Researcher: The target is a bacterial thioredoxin family protein, and the binder is a nanobody.

The target sequence: MRKNGFTFLIFLLSILLFTSKGYAGELKWEHSAVSAFFKAMSEKKKIVLFVGRDECGQCRYMRTQVFESEKPAVKNLLKERFVLWFGDVDQDTDWRPVAHGLSEIPLPLICLIDPDSGNVYEDRTTGIQHGPEFYARLLKHASNEKKPGPSSSTGMSQAE

The starting nanobody: QVQLVESGGGLVQAGGSLRLSCAASGNIGDFYIVGWYRQTPGSQRELVATIALRRGSNAGNTNYVDSVKGRFTISGDNAKNTVYLQMSSLKPEDTAVYYCNLLDFDDERDRLSNYWGQGTQVTVSS

Predicted structure:
């Protein structure tokens, strides 16, 4: 009986299980400021900007233990109420205006952005956040109430 | 301080064309995103198209909502600080007030700033 043949079959089955599982809620990430803002404005959502790289241990923690956690509360809220924007520090520069004024940017940088706001610097962090704290942070931004836009840019009073 | 002024609206027959302009005054950073929106009475403002521009280049990444793809073209002229929306094959359902929005990624002022214009009326007659 060949041990290598049996071990190889188990290994192949493991690979197939990982590749064939239809996990609900794999998150979709925008890879540019343009696509992120376009989608957020179209869908009337706020943006979670995550700045990092693949070879960053804290970035992997955020992805696997917080965003894509088996406890789906964070993932479900992200899918329902936010547009997700990944800024790759090695390939992208269009996230840098959001990081402006930070003397150092320890990875990951995580920003909550309201695309309709004139001030987008109110909620920025560096380093990891554990699931419960990150969930509470998202809830503060997940209000259904939209800020009044300049939809009344006509400037008319009700006197009509 | 950035101010936006839309122009080029008016009355046009279905199938016709118009070119809207969004002229910006003031200091704009090295990277900015201009969006055109439209609004009918009693409805929320609807995004139409975006262009991302860098200082010194008129070429930029463009995006369109499905309802205007192939009919509308957004473009920029950095020398004039102006963005255009060329609208062709106009339909009565394109009737709205059109607004431009500018997101300024301004490194010098340490901010991402958001500006709106006053709007220009487009009316497409049946």
């Amino acid at each position: 009986m060949r041990k290598n043949g049996f071990t190889f079959l188990i290994f192949l089955l493991s690979i197939l299980l990982f590749t064939s599982k239809g996990y609900a809620g794999e998150l979709k990430w925008e890879h540019s400021a343009v696509s992120a803002f376009f989608k957020a404005m179209s869908e009337k959502k706020k943006i979670v900007l995550f700045v990092g790289r693949d070879e960053c241990g804290q970035c992997r923690y955020m992805r696997t233990q917080v965003f894509e956690s088996e406890k789906p509360a964070v993932k479900n809220l992200l899918k329902e109420r936010f547009v997700l924007w990944f800024g790759d520090v090695d390939q992208d520069t269009d996230w840098r205006p959001v990081a402006h004024g930070l003397s150092e940017i320890p990875l990951p940088l995580i920003c909550l952005i309201d695309p309709d706001s004139g001030n987008v610097y109110e909620d920025r962090t560096t380093g990891i956040q554990h699931g419960p704290e990150f969930y509470a942070r998202l809830l503060k931004h997940a209000s259904n109430e939209k800020k009044p836009g300049p939809s009344s840019s006509t400037g008319m009073s009700q006197a009509e | 301080q950035v101010q936006l002024v839309e122009s080029g609206g008016g009355l046009v027959q279905a199938g016709g064309s118009l070119r809207l302009s969004c002229a910006a005054s003031g200091n704009i950073g090295d990277f900015y995103i201009v969006g055109w929106y439209r609004q009918t009475p009693g409805s929320q403002r609807e995004l139409v198209a975006t262009i991302a521009l860098r200082r010194g280049s008129n070429a930029g990444n463009t995006n369109y909502v499905d309802s205007v793809k192939g009919r509308f073209t957004i473009s920029g002229d950095n020398a004039k600080n102006t963005v255009y929306l060329q609208m062709s094959s106009l339909k009565p359902e394109d009737t709205a007030v059109y607004y431009c929005n500018l997101l300024d990624f301004d490194d010098e002022r340490d901010r991402l700033s958001n500006y709106w214009g006053q709007g220009t009326q487009v009316t497409v007659s049946s």

How does this design sit on the target?

Modeller: Every structure and every effect on binding here is a computed prediction, not a measurement. Numbering runs sequentially along each chain, without an antibody scheme.

The nanobody covers a largely hydrophobic helical face. Its I33 in CDR1 meets target A33 and V34, and its A52 in CDR2 meets V34. Binder L47, T50, N63 and V65 surround target F38, while framework Y37 touches target M41. From CDR3, L103, F105 and L112 gather around target F37, and the loop also reaches target P97, H100, V120 and Y121.

Researcher: What does I33L/R111L do to the nanobody?

Modeller: The pair is predicted to destabilize the complex, so the parent sequence stays. In the parent, binder I33 rests against target A33 and V34, and binder R111 lies along target Y121, with a hydrogen bond involving the backbone. The new design has no reliable pose. Altered branching at 33 or the loss of a long, charged side chain at 111 could be responsible, but their effects cannot be separated.

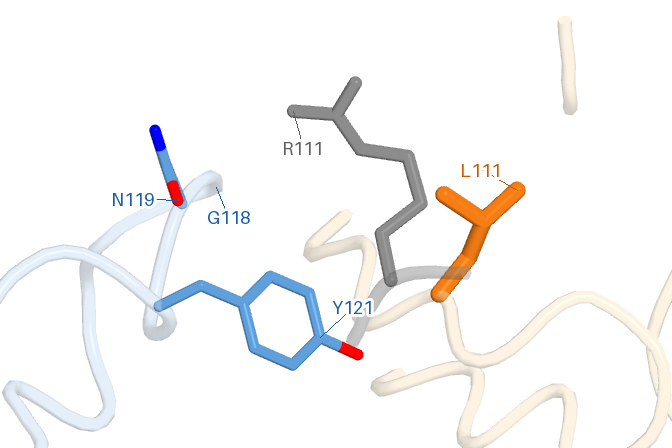
R111L near target G118, N119 and Y121, with the variant laid onto the earlier pose, the old side chain gray, the new one orange and target residues blue. Each close-up shows one of several predicted models, with close polar atoms joined by dashes; the text counts only contacts that most of the models share.

Researcher: What about D107I/D110W, in CDR3?

Modeller: The modelled interaction gets stronger, and this becomes the parent sequence. Both aspartates lie against target H100 beforehand. Now binder I107 meets target T93, D94 and P97, while W110 spreads across target W95, R96, A99 and I105 and makes a backbone hydrogen bond to H100. Elsewhere, binder F31 gains target V34, and framework Y99 loses target S153. The broad indole ring plausibly buries surface that aspartate cannot, although this design alone cannot divide the credit.

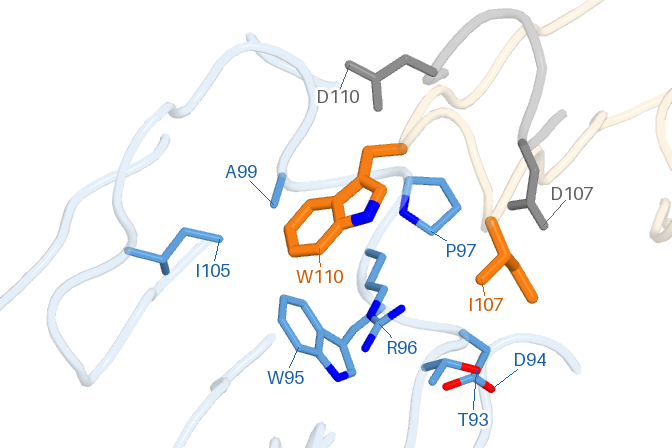
D107I/D110W with target T93, D94, W95, R96, P97, A99 and I105, the old binder laid onto the new pose.

Researcher: Further along that loop, how does L112F fare?

Modeller: It is strongly disfavored by the calculation and is dropped. In the parent, binder L112 nestles against target P97 and V120, with a backbone hydrogen bond to Y121. With phenylalanine, the nanobody cannot be placed with confidence. Both residues are hydrophobic, so I infer that the rigid ring is the wrong size or shape for this space.

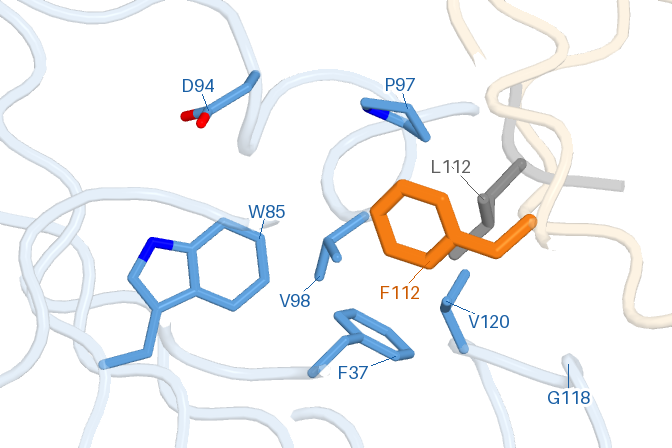
L112F among target F37, W85, D94, P97, V98, G118 and V120.

Researcher: And I107E?

Modeller: The modelled interaction is essentially unchanged, and the parent sequence keeps isoleucine. Binder E107 touches the same target residues, T93, D94 and P97, and adds a hydrogen bond to T93. That bond may be offset by the cost of bringing a carboxylate near target D94. Either way, the position does not seem to require a hydrophobic residue.

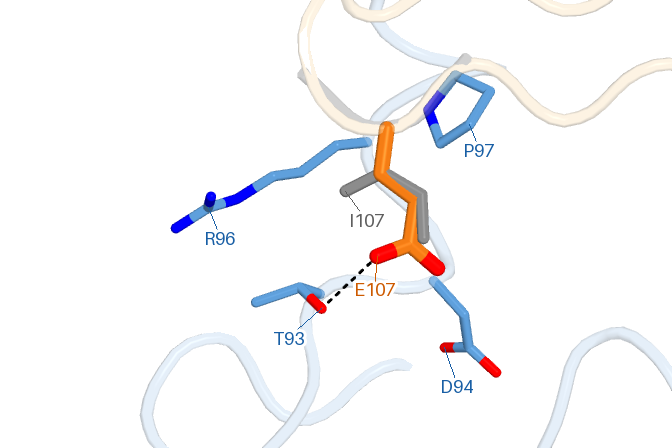
I107E beside target T93, D94, R96 and P97.

Researcher: What happens with L112Q?

Modeller: It is predicted to destabilize the complex severely, so leucine stays. No dependable pose emerges to replace the contacts of binder L112 with target P97, V120 and Y121. Glutamine is close to leucine in size, but its amide needs hydrogen-bond partners that proline and valine side chains cannot supply. Taken with phenylalanine, this suggests that both shape and hydrophobicity matter here.

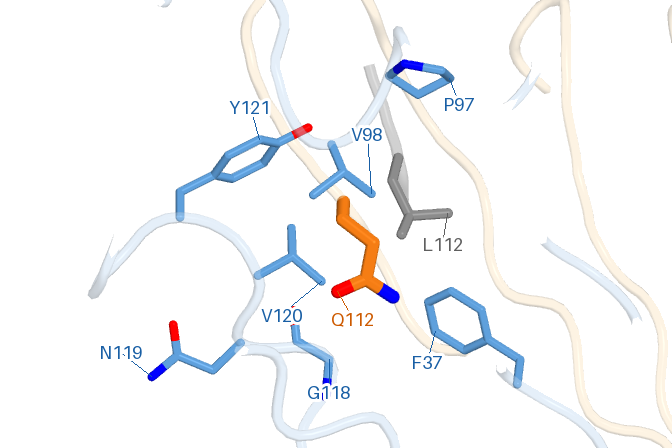
L112Q with target F37, P97, V98, G118, N119, V120 and Y121.

Researcher: Moving to CDR2, what does T50D do?

Modeller: The modelled interaction gets much weaker, and the substitution is discarded. Binder T50 sits against the ring of target F38, whereas the aspartate design has no trustworthy pose. Threonine offers the ring a methyl group. Aspartate removes that and probably forces a charge to shed water against a nonpolar surface.

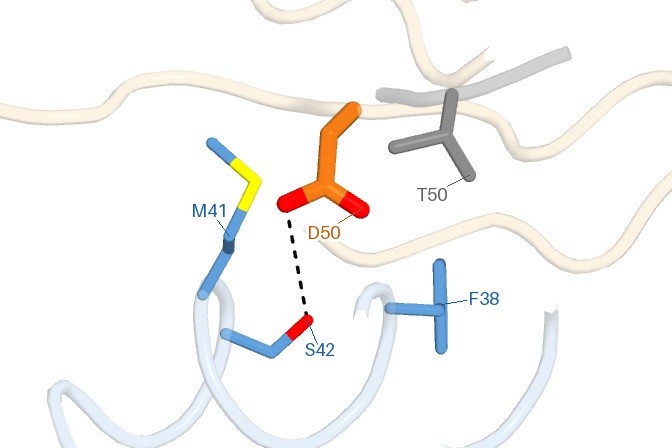
T50D near target F38, M41 and S42.

Researcher: How about N114I, toward the end of CDR3?

Modeller: The calculation favors it, and it joins the parent sequence. Binder N114 is hydrogen-bonded to the backbone of target S117 in the outgoing parent. Isoleucine gives up that bond and leans on target V120, which binder L112 also touches. Extending this hydrophobic patch is probably worth more than a polar bond for which water can compete.

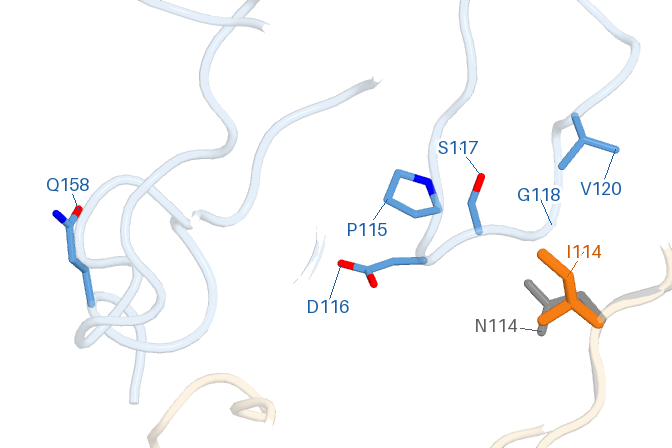
N114I with target P115, D116, S117, G118, V120 and Q158.

Researcher: With I114 in place, what does T50D do?

Modeller: Again it is heavily disfavored by the calculation, and threonine stays. The contact between binder T50 and target F38 gives way to an uncertain pose. The gain in CDR3 does not compensate, consistent with a local mismatch between a carboxylate and that ring.

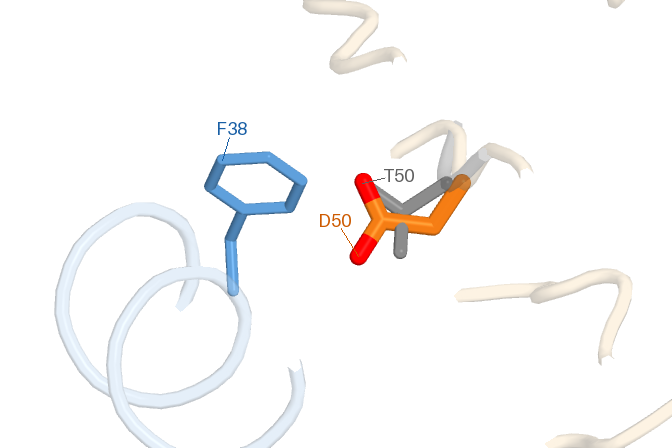
T50D beside target F38, with the variant laid onto the earlier pose.

Researcher: What about L103I, in CDR3?

Modeller: It is about neutral in the calculation, so the parent sequence stands. Binder L103 touches target F37 and M41, while isoleucine keeps only F37. Elsewhere, binder I107 gains contact with target D94, W110 loses a backbone-to-backbone hydrogen bond with target H100, and R111 loses contact with that histidine. These shifts have little net effect, perhaps because either isomer can cover F37.

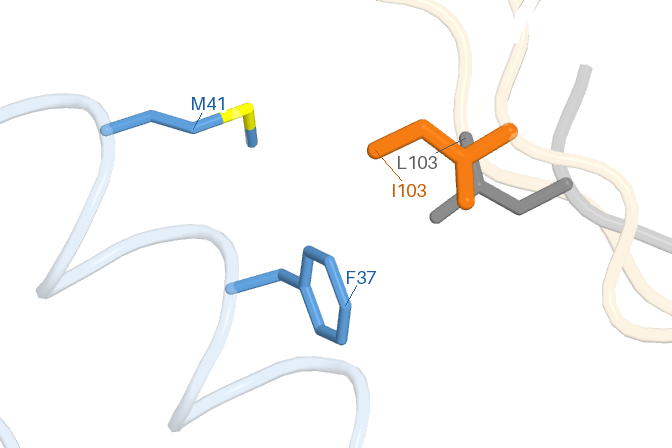
L103I next to target F37 and M41.

Researcher: And I28L, in CDR1?

Modeller: It is predicted to stabilize the complex and is carried forward. Neither isoleucine nor leucine at binder position 28 makes a persistent contact with the target, so the contacts do not explain the gain. An effect on the shape of CDR1 is possible, but that is conjecture.

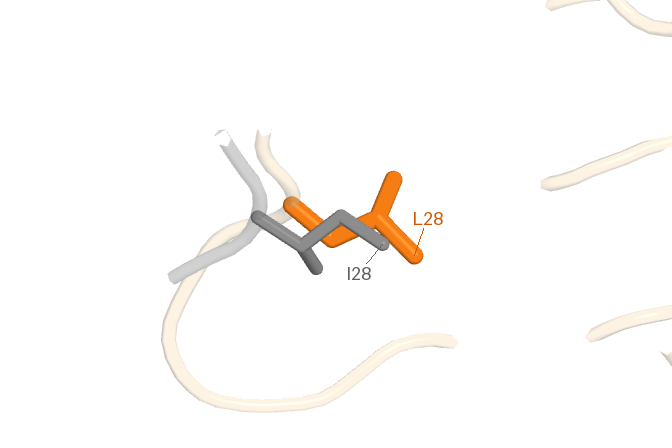
I28L, with no target residue close enough to be drawn.

Researcher: What does W110N do?

Modeller: The modelled interaction weakens sharply, and the parent sequence keeps tryptophan. Binder N110 still touches target R96 and has backbone hydrogen bonding with H100, but it loses target W95, A99 and I105. Because the hydrogen bonding survives, the likely cause is the loss of the large ring that covers those nonpolar side chains.

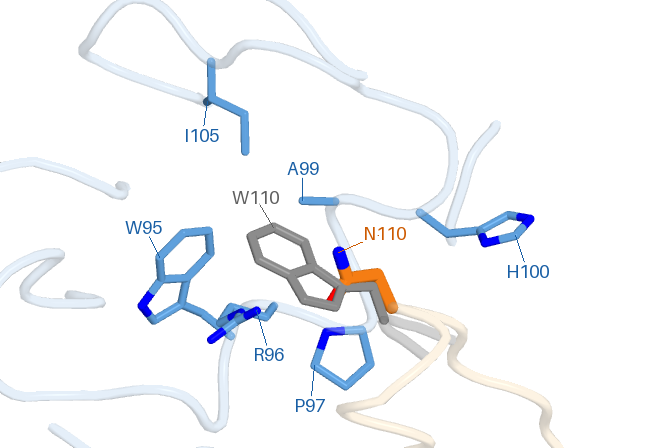
W110N with target W95, R96, P97, A99, H100 and I105.

Researcher: How does L103V/I114P fare?

Modeller: The calculation disfavors the pair, and neither substitution is kept. Binder V103 still meets target F37. Binder P114 retains target V120 and adds S117, and L112 gains F37. These contacts do not account for the decline. Valine is smaller than leucine, and proline restricts the backbone and removes its amide hydrogen, so either could contribute.

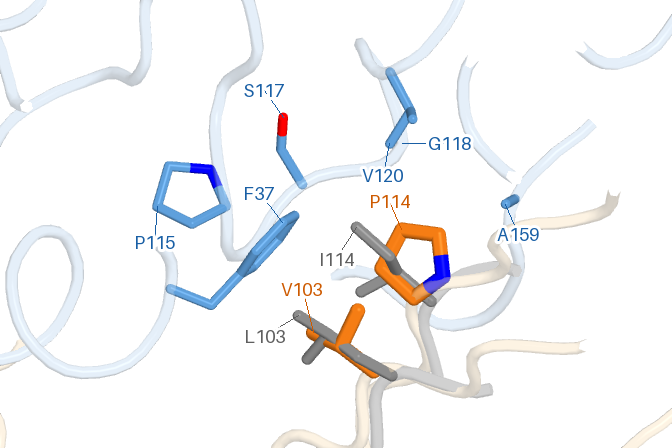
L103V/I114P with target F37, P115, S117, G118, V120 and A159.

Researcher: What about D106W, in CDR3?

Modeller: The modelled interaction gets stronger, and this design becomes the parent sequence. Yet binder residue 106 only grazes target P97, whether it is aspartate or tryptophan. The changes lie elsewhere: binder N61 gains target F38, I107 trades target P97 for D94, and R111 loses a hydrogen bond to target H100. The benefit may come from a subtle repositioning of the loop, but the contacts leave the cause unclear.

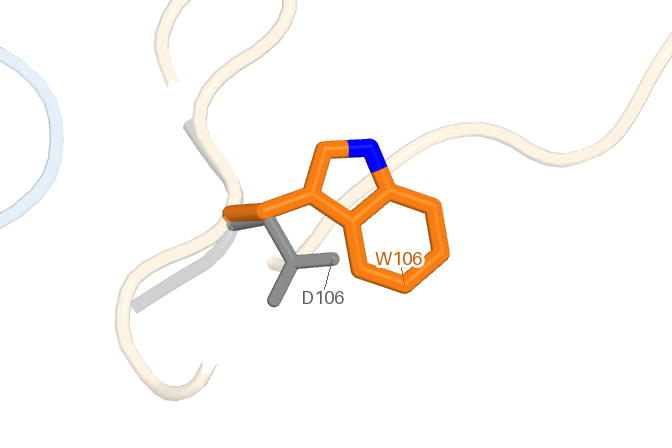
D106W, with no target residue near enough to be drawn.

Researcher: And W110D, which restores the starting residue?

Modeller: It is predicted to destabilize the complex greatly, so W110 stays. Binder D110 forms a salt bridge with target R96 and has backbone hydrogen bonding with H100, but it abandons target W95, A99 and I105. Binder I107 regains target P97, while in CDR1, F31 loses target V34 and I33 loses F37 and M41. As with asparagine, polar bonds apparently cannot replace the surface that tryptophan covers. This supports a major role for W110 in the earlier D107I/D110W gain.

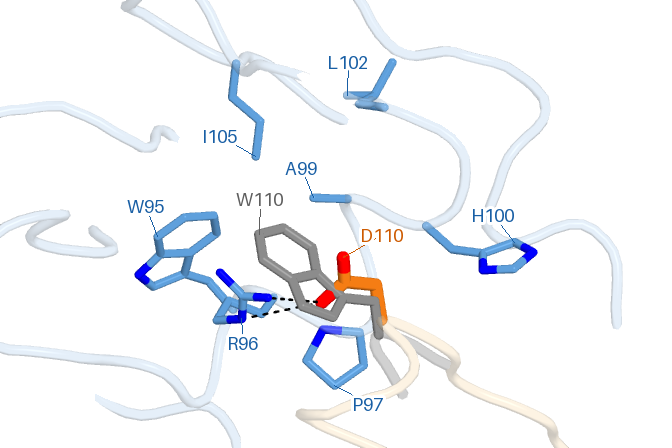
W110D among target W95, R96, P97, A99, H100, L102 and I105.

Researcher: What does L112D do?

Modeller: It is strongly disfavored by the calculation and is not adopted. In the parent, binder L112 fits against target P97 and V120, with backbone hydrogen bonds to P97 and Y121. The aspartate design yields no reliable pose. A short, charged side chain probably fills this nonpolar space poorly and is costly to bury, in keeping with the idea that the site needs leucine's shape and hydrophobicity.

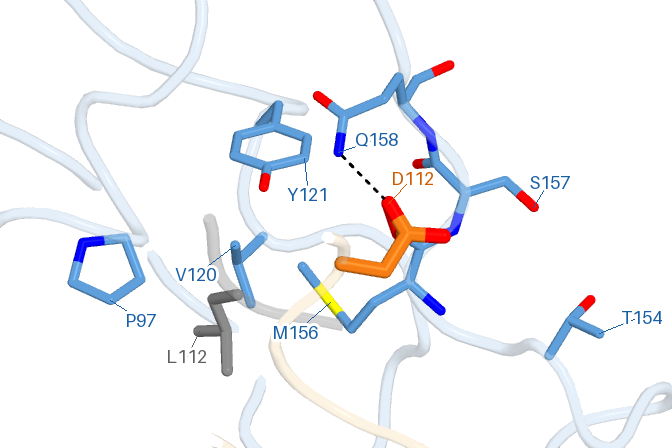
L112D with target P97, V120, Y121, T154, M156, S157 and Q158.

Researcher: Which design comes out best overall?

Modeller: The one carrying I28L/D106W/D107I/D110W/N114I. Its interface is modelled with confidence, and it is predicted to stabilize the complex far more than the starting design does.

Its sequence: QVQLVESGGGLVQAGGSLRLSCAASGNLGDFYIVGWYRQTPGSQRELVATIALRRGSNAGNTNYVDSVKGRFTISGDNAKNTVYLQMSSLKPEDTAVYYCNLLDFWIERWRLSIYWGQGTQVTVSS

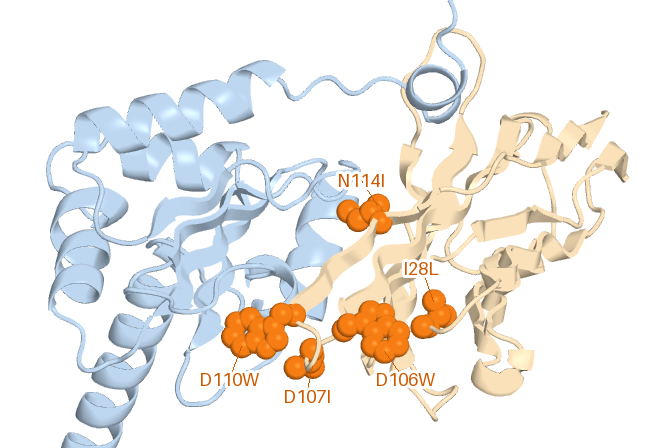
The whole final complex, with the target pale blue, the binder pale orange and side chains that differ from the start as orange spheres.

Researcher: So what does this target want from a binder?

Modeller: The predictions favor well-fitted hydrophobic cover over two neighboring regions. On the helical face, target A33, V34, F37, F38 and M41 are covered by binder residues including F31, I33, T50, A52, L103 and F105. Position 103 accepts leucine or isoleucine, and position 50 does much better with threonine than with aspartate.

In the second region, the predictions favor a large aromatic residue, tryptophan, at binder 110 across target W95, R96, A99 and I105. They favor leucine at 112 between target P97 and V120, and isoleucine at 114 against V120. Binder 107 takes isoleucine or glutamate about equally. L28 and W106 are also favored, though direct contact explains neither.

They argue against a carboxylate beside target F38, small polar residues at binder 110, and aromatic, polar or charged replacements at 112. I33L/R111L and L103V/I114P are disfavored as pairs. An added hydrogen bond or salt bridge is no guarantee of a predicted gain, especially when it costs nonpolar contact.